A binder to this site on ArsD, the arsenical resistance operon trans-acting repressor from Eubacteriaceae, faces two kinds of chemistry at once. Hydrophobic side chains on two helices offer a surface to bury, but beside them lie aspartates, whose charges are costly to take out of water.

Target sequence: MAKIEIFEPELTCVDGVCQMGENADLARINDMVASFADDGWDIVRHNLTMDPSAFVENRTIGTLLVEKGNSVLPVTLVNGKIVKMREYPSALEFVKWFSGETN

Starting nanobody: DVQLVESGGGLVQAGGSLRLSCAASGFTGGVLITYWGRQAPGKGREWVSGIDVNNGDIAYASSVKGRFTISRDNAKNTLYLQMNNLKPEDTALYYCARLMKVFGRFRMYWGQGTQVTVSS

Modelled complex:
Amino acid sequence: MAKIEIFEPELTCVDGVCQMGENADLARINDMVASFADDGWDIVRHNLTMDPSAFVENRTIGTLLVEKGNSVLPVTLVNGKIVKMREYPSALEFVKWFSGETN
Amino acid sequence: DVQLVESGGGLVQAGGSLRLSCAASGFTGGVLITYWGRQAPGKGREWVSGIDVNNGDIAYASSVKGRFTISRDNAKNTLYLQMNNLKPEDTALYYCARLMKVFGRFRMYWGQGTQVTVSS
Repeated sequence: MAKIEIFEPELTCVDGVCQMGENADLARINDMVASFADDGWDIVRHNLTMDPSAFVENRTIGTLLVEKGNSVLPVTLVNGKIVKMREYPSALEFVKWFSGETN
Repeated sequence: DVQLVESGGGLVQAGGSLRLSCAASGFTGGVLITYWGRQAPGKGREWVSGIDVNNGDIAYASSVKGRFTISRDNAKNTLYLQMNNLKPEDTALYYCARLMKVFGRFRMYWGQGTQVTVSS
């Protein structure tokens, strides 16, 4: 079973109100990831504000952020390999990866 | 009573063609993705091809691009896979699947599969 990790940018704070991004994709991603995780799929999210240790512990992400900066987020890894940067996955991409995509 | 039923598998010589069908019934809610996967003996599952129902995007695995064509008949609620120029390495159990949104939740459904065997 493929393991999917999404490394996400910092929460956006305006006038003391903190929110993760303003991208319309975020609502979709929240719903999809929650549904998949509840059904037992191996999918996790790491937010830079809420889970900074995950960014330090993952050498692939750490190296990427040193080289390209935080603007590369969100970054999706499948089985530890980078498969998408700067954008959240599409529904088709999630299904492809969960269906055992190895190529 | 939800159901995905594949058909059209069989034994075929290398270079031949087959057309798979997947009939869907009993589903309520919105379909987002409908797709074909396959599993060869002793190997993991492999993505073959899929359709995003909302925007019409189609994707193929690199191993089948140019040889396989996915299509959908909404009126018959049926997904198809036209397989041309078949090779022994295409031998697998082919299954259809769909991603749906049901009462605000995303749910995955799979058929039981149809066997395709390609002989040299």

All structures and binding effects described here come from computation, not from measurement. Residues are numbered sequentially along each chain, with no antibody numbering scheme.

## Round 1: F106Y

With F106Y in the binder's CDR3, the modelled interface improves, and the replacement is kept. Both rings lie against target Asp31 and Met32, and the backbone hydrogen bond to target Ser35 persists, although packing on that serine is lost. Binder Met108 moves from target Val95 to Trp41 and Phe98. A hydroxyl may suit this partly polar edge, or the gain may come from the repacking nearby.

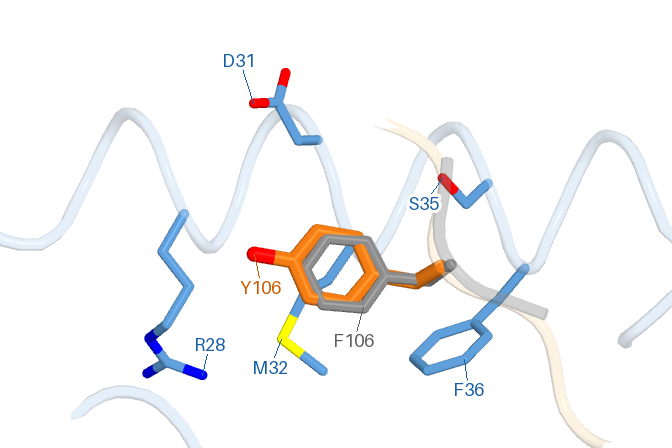
F106Y beside target Asp31, Met32 and Ser35, with the old side chain gray, the new one orange and target residues blue. These views use one predicted model apiece and draw its polar contacts as dashes; the discussion ignores those that don't recur across predictions.

## Round 2: L99F

L99F, also in CDR3, comes out behind the best design so far in the prediction. Phenylalanine keeps leucine's contacts with target Phe36 and Val95 and adds Met32, but binder Trp47 loses target Leu92 and Val95, and binder Met108 loses target Phe98. Despite new contacts elsewhere, the larger ring seems to disturb the surrounding fit, so leucine stays.

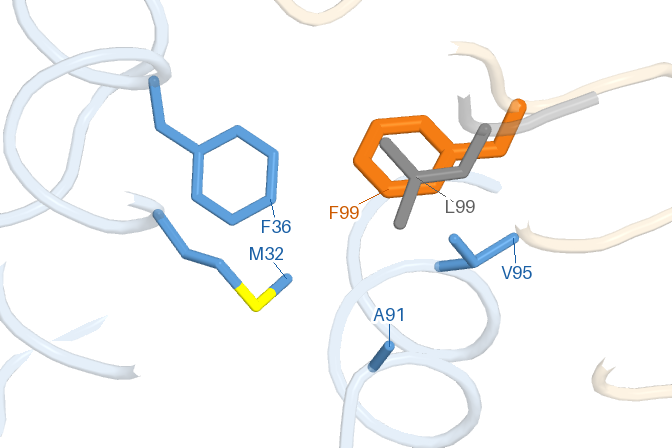
L99F among target Met32, Phe36, Ala91 and Val95.

## Round 3: I33Y

The modelled interface deteriorates with I33Y in CDR1. Isoleucine touches target Ala91, Leu92 and Val95, whereas tyrosine misses Ala91. The binder shifts, and its Tyr35 loses a hydrogen bond to target Ser99. The ring is probably too bulky this close to the helix and is not kept.

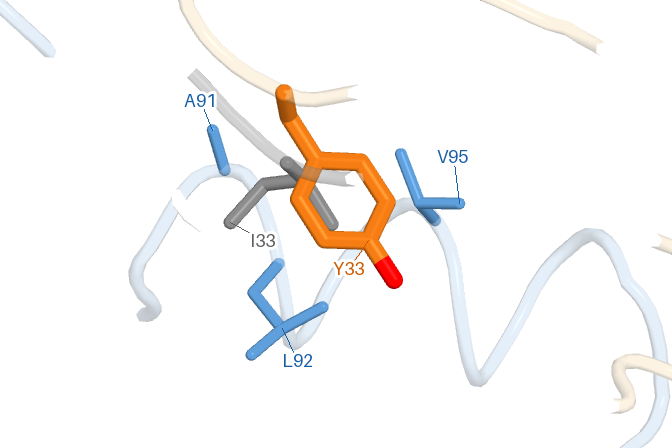
I33Y against target Ala91, Leu92 and Val95.

## Round 4: L99W/R107H

The CDR3 pair L99W/R107H falls far behind in the prediction and is dropped. Binder Leu99 had rested against target Phe36 and Val95, and binder Arg107 had formed a salt bridge with target Asp39. The variant has no reliable pose, so crowding by tryptophan is plausible but cannot be separated from the loss of arginine.

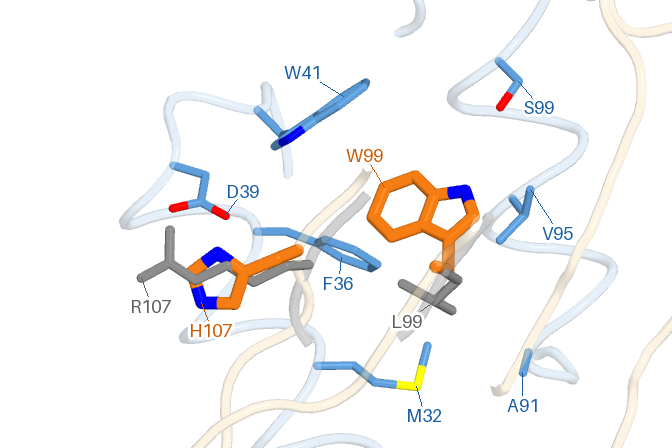
L99W/R107H with target Phe36, Asp39 and Val95.

## Round 5: I33F/R107N

I33F/R107N makes the modelled interface deteriorate sharply, and neither replacement is kept. It puts a ring where isoleucine met target Ala91, Leu92 and Val95, and removes the charge facing target Asp39. The binder cannot be placed with confidence, so contacts cannot apportion the blame.

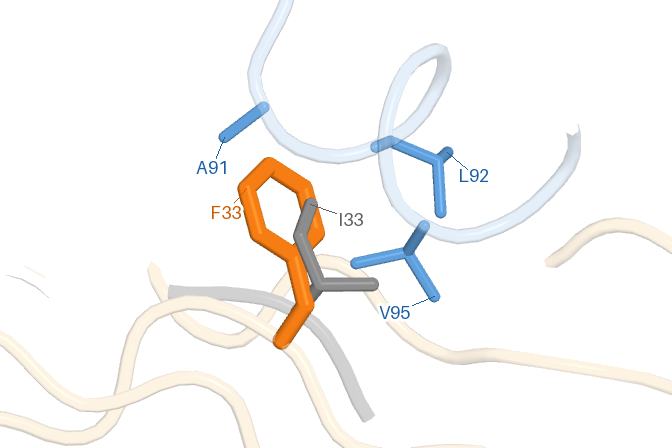
I33F beside target Ala91, Leu92 and Val95.

## Round 6: I33K/G104H

In the prediction, I33K/G104H comes out far behind, again without a dependable pose, and is discarded. Lysine would bring a charge to the hydrophobic patch around target Leu92. Binder Gly104 in CDR3 had no steady target contact, but replacing it could restrict the loop.

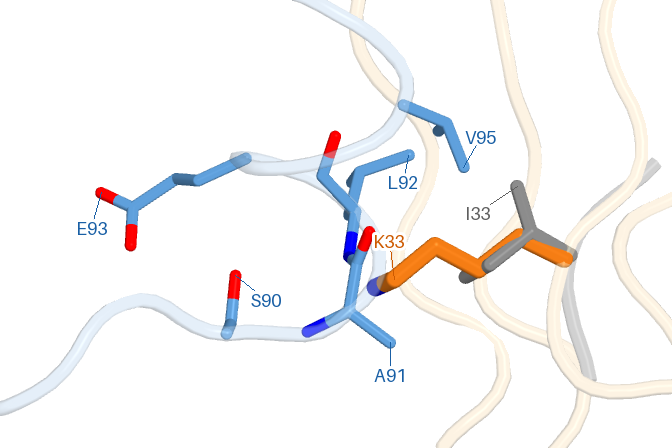
I33K laid onto the earlier design's pose, near target Ala91, Leu92 and Val95.

## Round 7: I33V/R107S

I33V/R107S comes out ahead in the prediction and becomes the best design so far. Valine, one carbon smaller than isoleucine, still reaches target Ala91, Leu92 and Val95. Serine gives up the salt bridge and only grazes target Asp39, but binder Arg105 pairs with both target Asp38 and Asp39 in this design, which may compensate. Neither replacement can be credited alone.

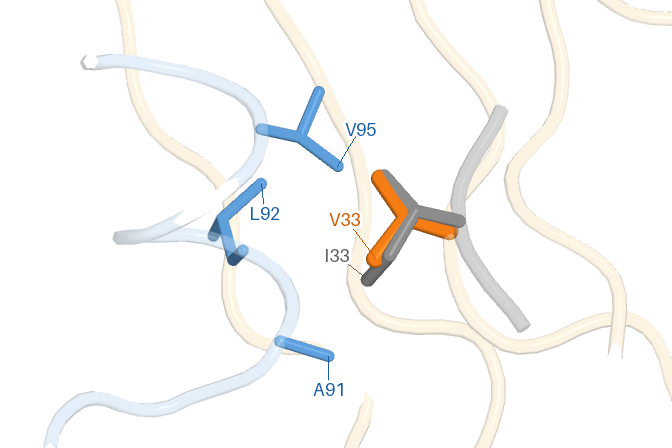
I33V against target Ala91, Leu92 and Val95.

## Round 8: R105H

R105H in CDR3 leaves the prediction about level. Arginine's salt bridges to target Asp38 and Asp39 give way to hydrogen bonds with Ser35 and Asp39, plus packing against Ser35. One set of polar contacts apparently substitutes for the other, and arginine is retained.

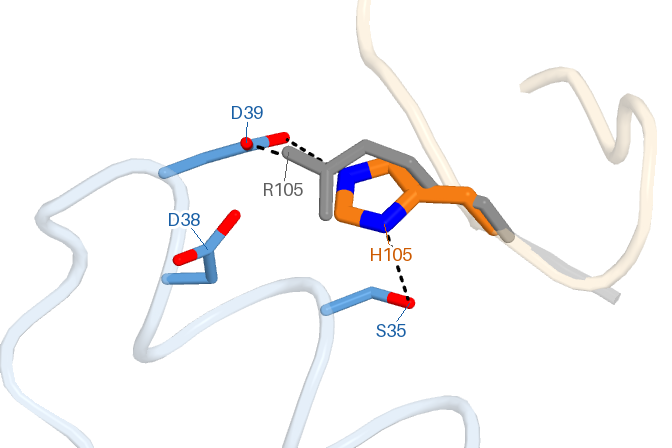
R105H facing target Ser35, Asp38 and Asp39.

## Round 9: D57M/Y106W

A large deterioration of the modelled interface follows D57M/Y106W, so both are set aside. Binder position 57 in CDR2 only brushes target Leu92 with either side chain. Tryptophan at 106 keeps target Met32 and the backbone bond to Ser35 but loses Asp31, while binder Trp47 and Met108 each lose a packing partner. The indole may be too large, though the lost CDR2 charge could also matter.

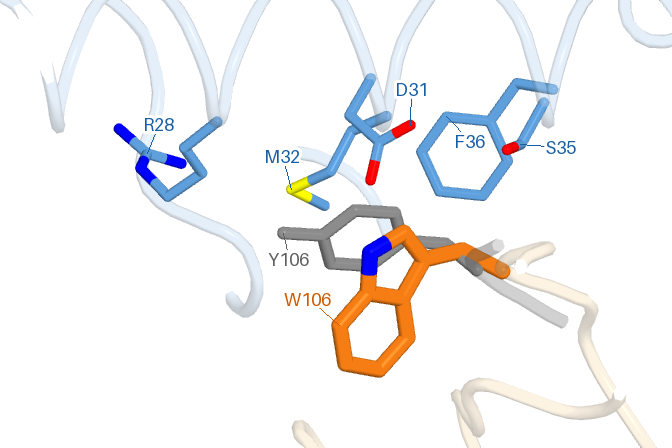
Y106W beside target Asp31, Met32 and Ser35.

## Round 10: D57L/R105T

D57L/R105T comes out behind in the prediction and is not carried forward. Leucine, like the aspartate before it, hardly meets target Leu92. Threonine is short and neutral, and both salt bridges to target Asp38 and Asp39 vanish. Unlike histidine, it supplies no hydrogen bonds in exchange, a likely but unisolated cause.

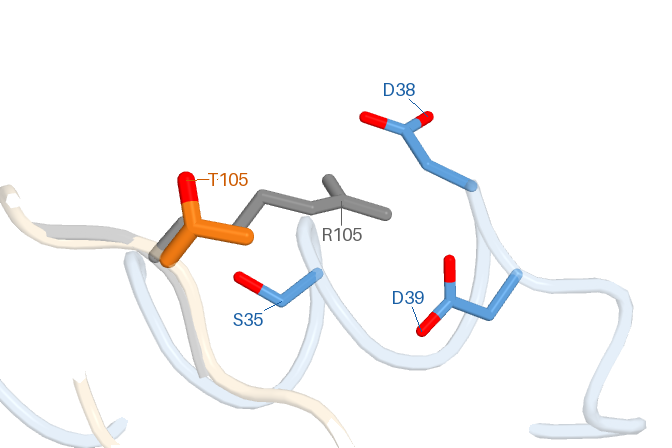
R105T near target Ser35, Asp38 and Asp39.

## Round 11: L99W/M108Q

With L99W/M108Q, the modelled interface deteriorates greatly. In the best design so far, Met108 of CDR3 lies among target Phe36, Trp41, Val95 and Phe98, but glutamine merely skims Trp41. Tryptophan at 99 loses target Ala91, and binder Trp110 leaves target Trp41. Extra bulk and a polar amide may both suit this hydrophobic cluster poorly, and neither is kept.

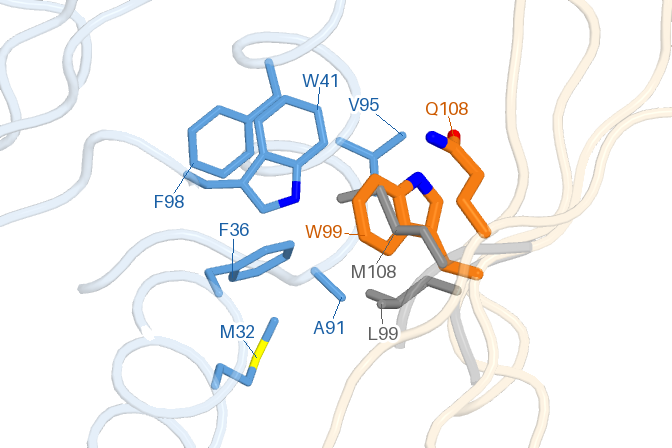
L99W/M108Q among target Phe36, Trp41, Val95 and Phe98.

## Round 12: V33I/G50W

The prediction puts V33I/G50W far behind, and the pair is rejected. Tryptophan in CDR2 rests on target Leu92, which glycine scarcely reached. However, binder residue 33 loses target Val95, and the binder's framework Trp47 loses target Leu92, Val95 and Ser99. Since isoleucine was accommodated earlier, crowding by the new tryptophan is the likelier explanation.

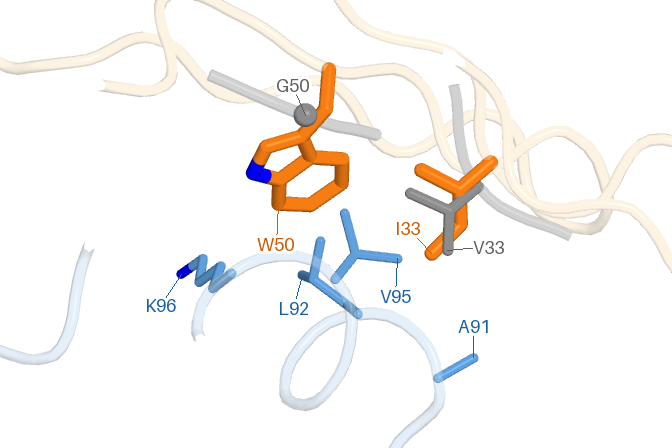
V33I/G50W against target Ala91, Leu92, Val95 and Lys96.

## Round 13: Y106T/M108Q

Y106T/M108Q also lands far behind in the prediction and is dropped. Threonine hydrogen-bonds to target Asp31 and keeps the backbone bond to Ser35, but no longer covers Met32. Glutamine makes only glancing contacts, and binder Val33 and Trp47 both lose target Val95. The new hydrogen bond apparently cannot repay so much lost packing.

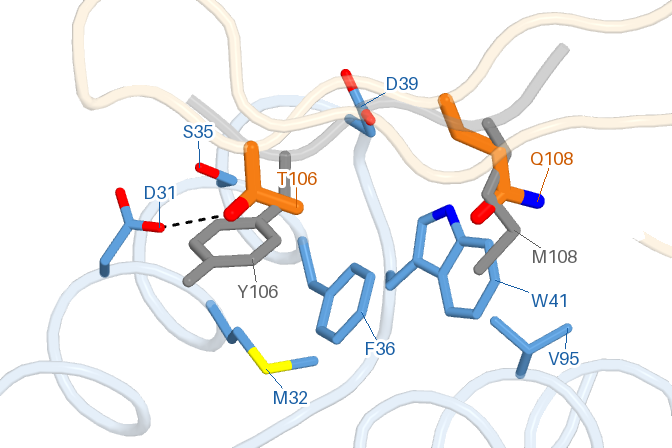
Y106T/M108Q with target Asp31, Met32, Phe36 and Trp41.

## Round 14: M108L

The modelled interface is rated much the same with M108L, so methionine stays. Leucine holds target Trp41 while losing Phe36, Val95 and Phe98, and these contacts do not explain the tie. Hydrophobic character may matter more than reach here, although the polar alternative, glutamine, appears only alongside other replacements.

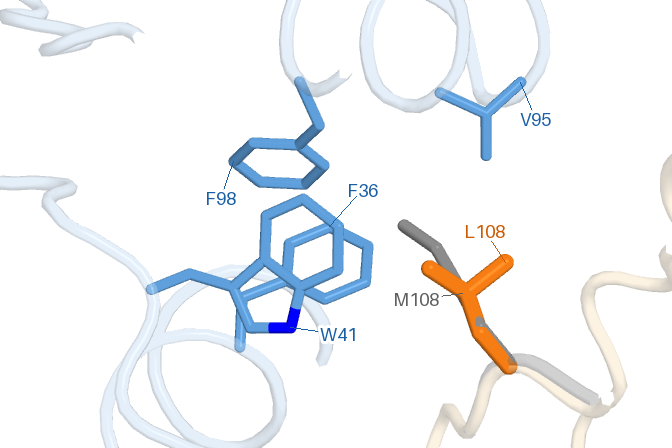
M108L among target Phe36, Trp41, Val95 and Phe98.

## Round 15: T34P/G104R

T34P/G104R improves the modelled interface, and both replacements are carried forward. Where glycine made only faint contact, arginine lies along target Asp31 and forms a salt bridge with it. Neighbouring binder Arg105 adds packing on target Ser35 and a hydrogen bond to its backbone. Charge pairing is the obvious inference, but proline in CDR1, which like threonine has no steady target contact, could help by shaping the binder.

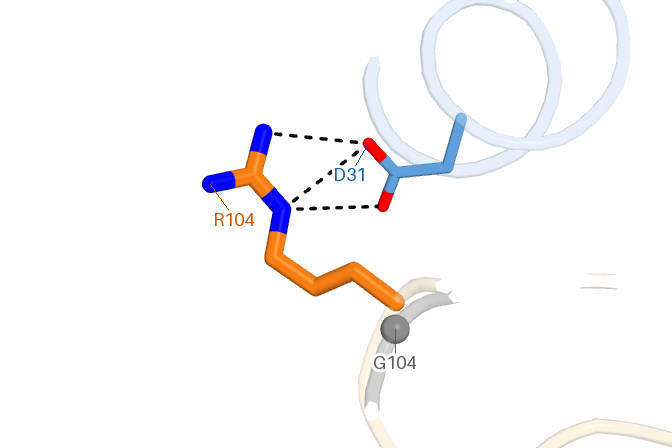
G104R beside target Asp31.

## Round 16: L99W/Y106E

L99W/Y106E comes out far behind in the prediction and is discarded. No trustworthy pose emerges. Glutamate would put a negative charge where tyrosine covered target Asp31 and Met32, and tryptophan may overfill leucine's place among target Phe36, Ala91 and Val95. Either could be responsible.

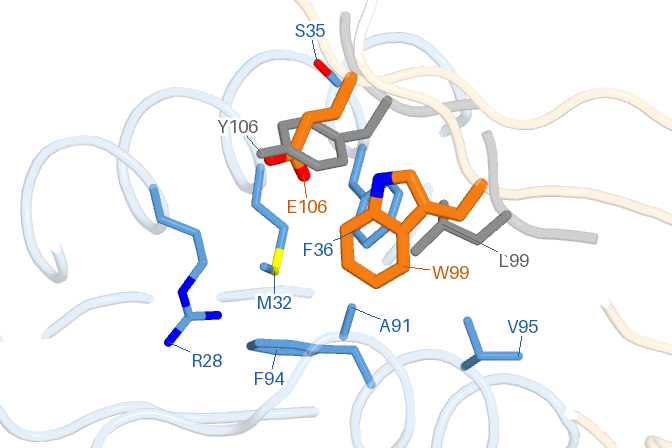
L99W/Y106E with target Met32, Ser35, Phe36 and Val95.

## What the target wants

The best design overall is that of round 15. It carries I33V/T34P/G104R/F106Y/R107S, has a confidently modelled interface and comes out far ahead of the start in the prediction.

Final nanobody: DVQLVESGGGLVQAGGSLRLSCAASGFTGGVLVPYWGRQAPGKGREWVSGIDVNNGDIAYASSVKGRFTISRDNAKNTLYLQMNNLKPEDTALYYCARLMKVFRRYSMYWGQGTQVTVSS

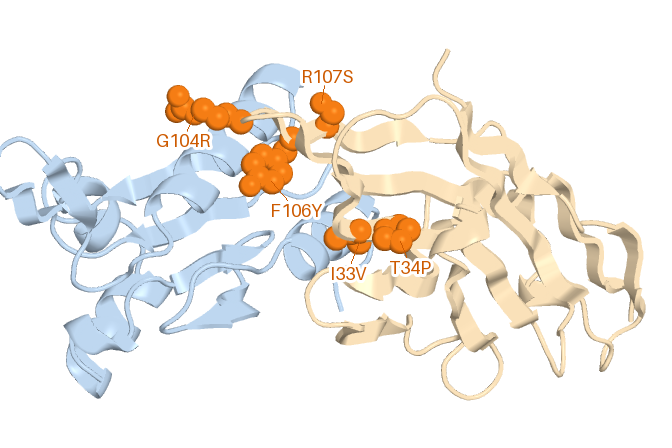
The final complex, with the target pale blue, the binder pale orange and side chains that differ from the start as orange spheres.

On the hydrophobic surface, the predictions favor moderately sized nonpolar side chains: valine at binder position 33 against target Ala91, Leu92 and Val95, leucine at 99 against target Phe36, and methionine or leucine at 108 against target Trp41. Binder Tyr35 and Trp47 support this core with hydrogen bonds to target Ser99, while binder Trp110 also covers target Trp41.

Along the acidic helix, they favor tyrosine at binder position 106 over target Asp31 and Met32, with arginines at 104 and 105 facing the aspartates. Histidine serves about as well at 105, and position 107 need not be charged.

The predictions argue against aromatic rings at binder positions 33 and 99. Less directly, because the evidence comes from paired replacements, they also disfavor charge at 33, tryptophan at 50, threonine at 105, glutamine at 108, and tryptophan, threonine or glutamate at 106. In these models, a new contact seldom pays when it displaces the packing around it.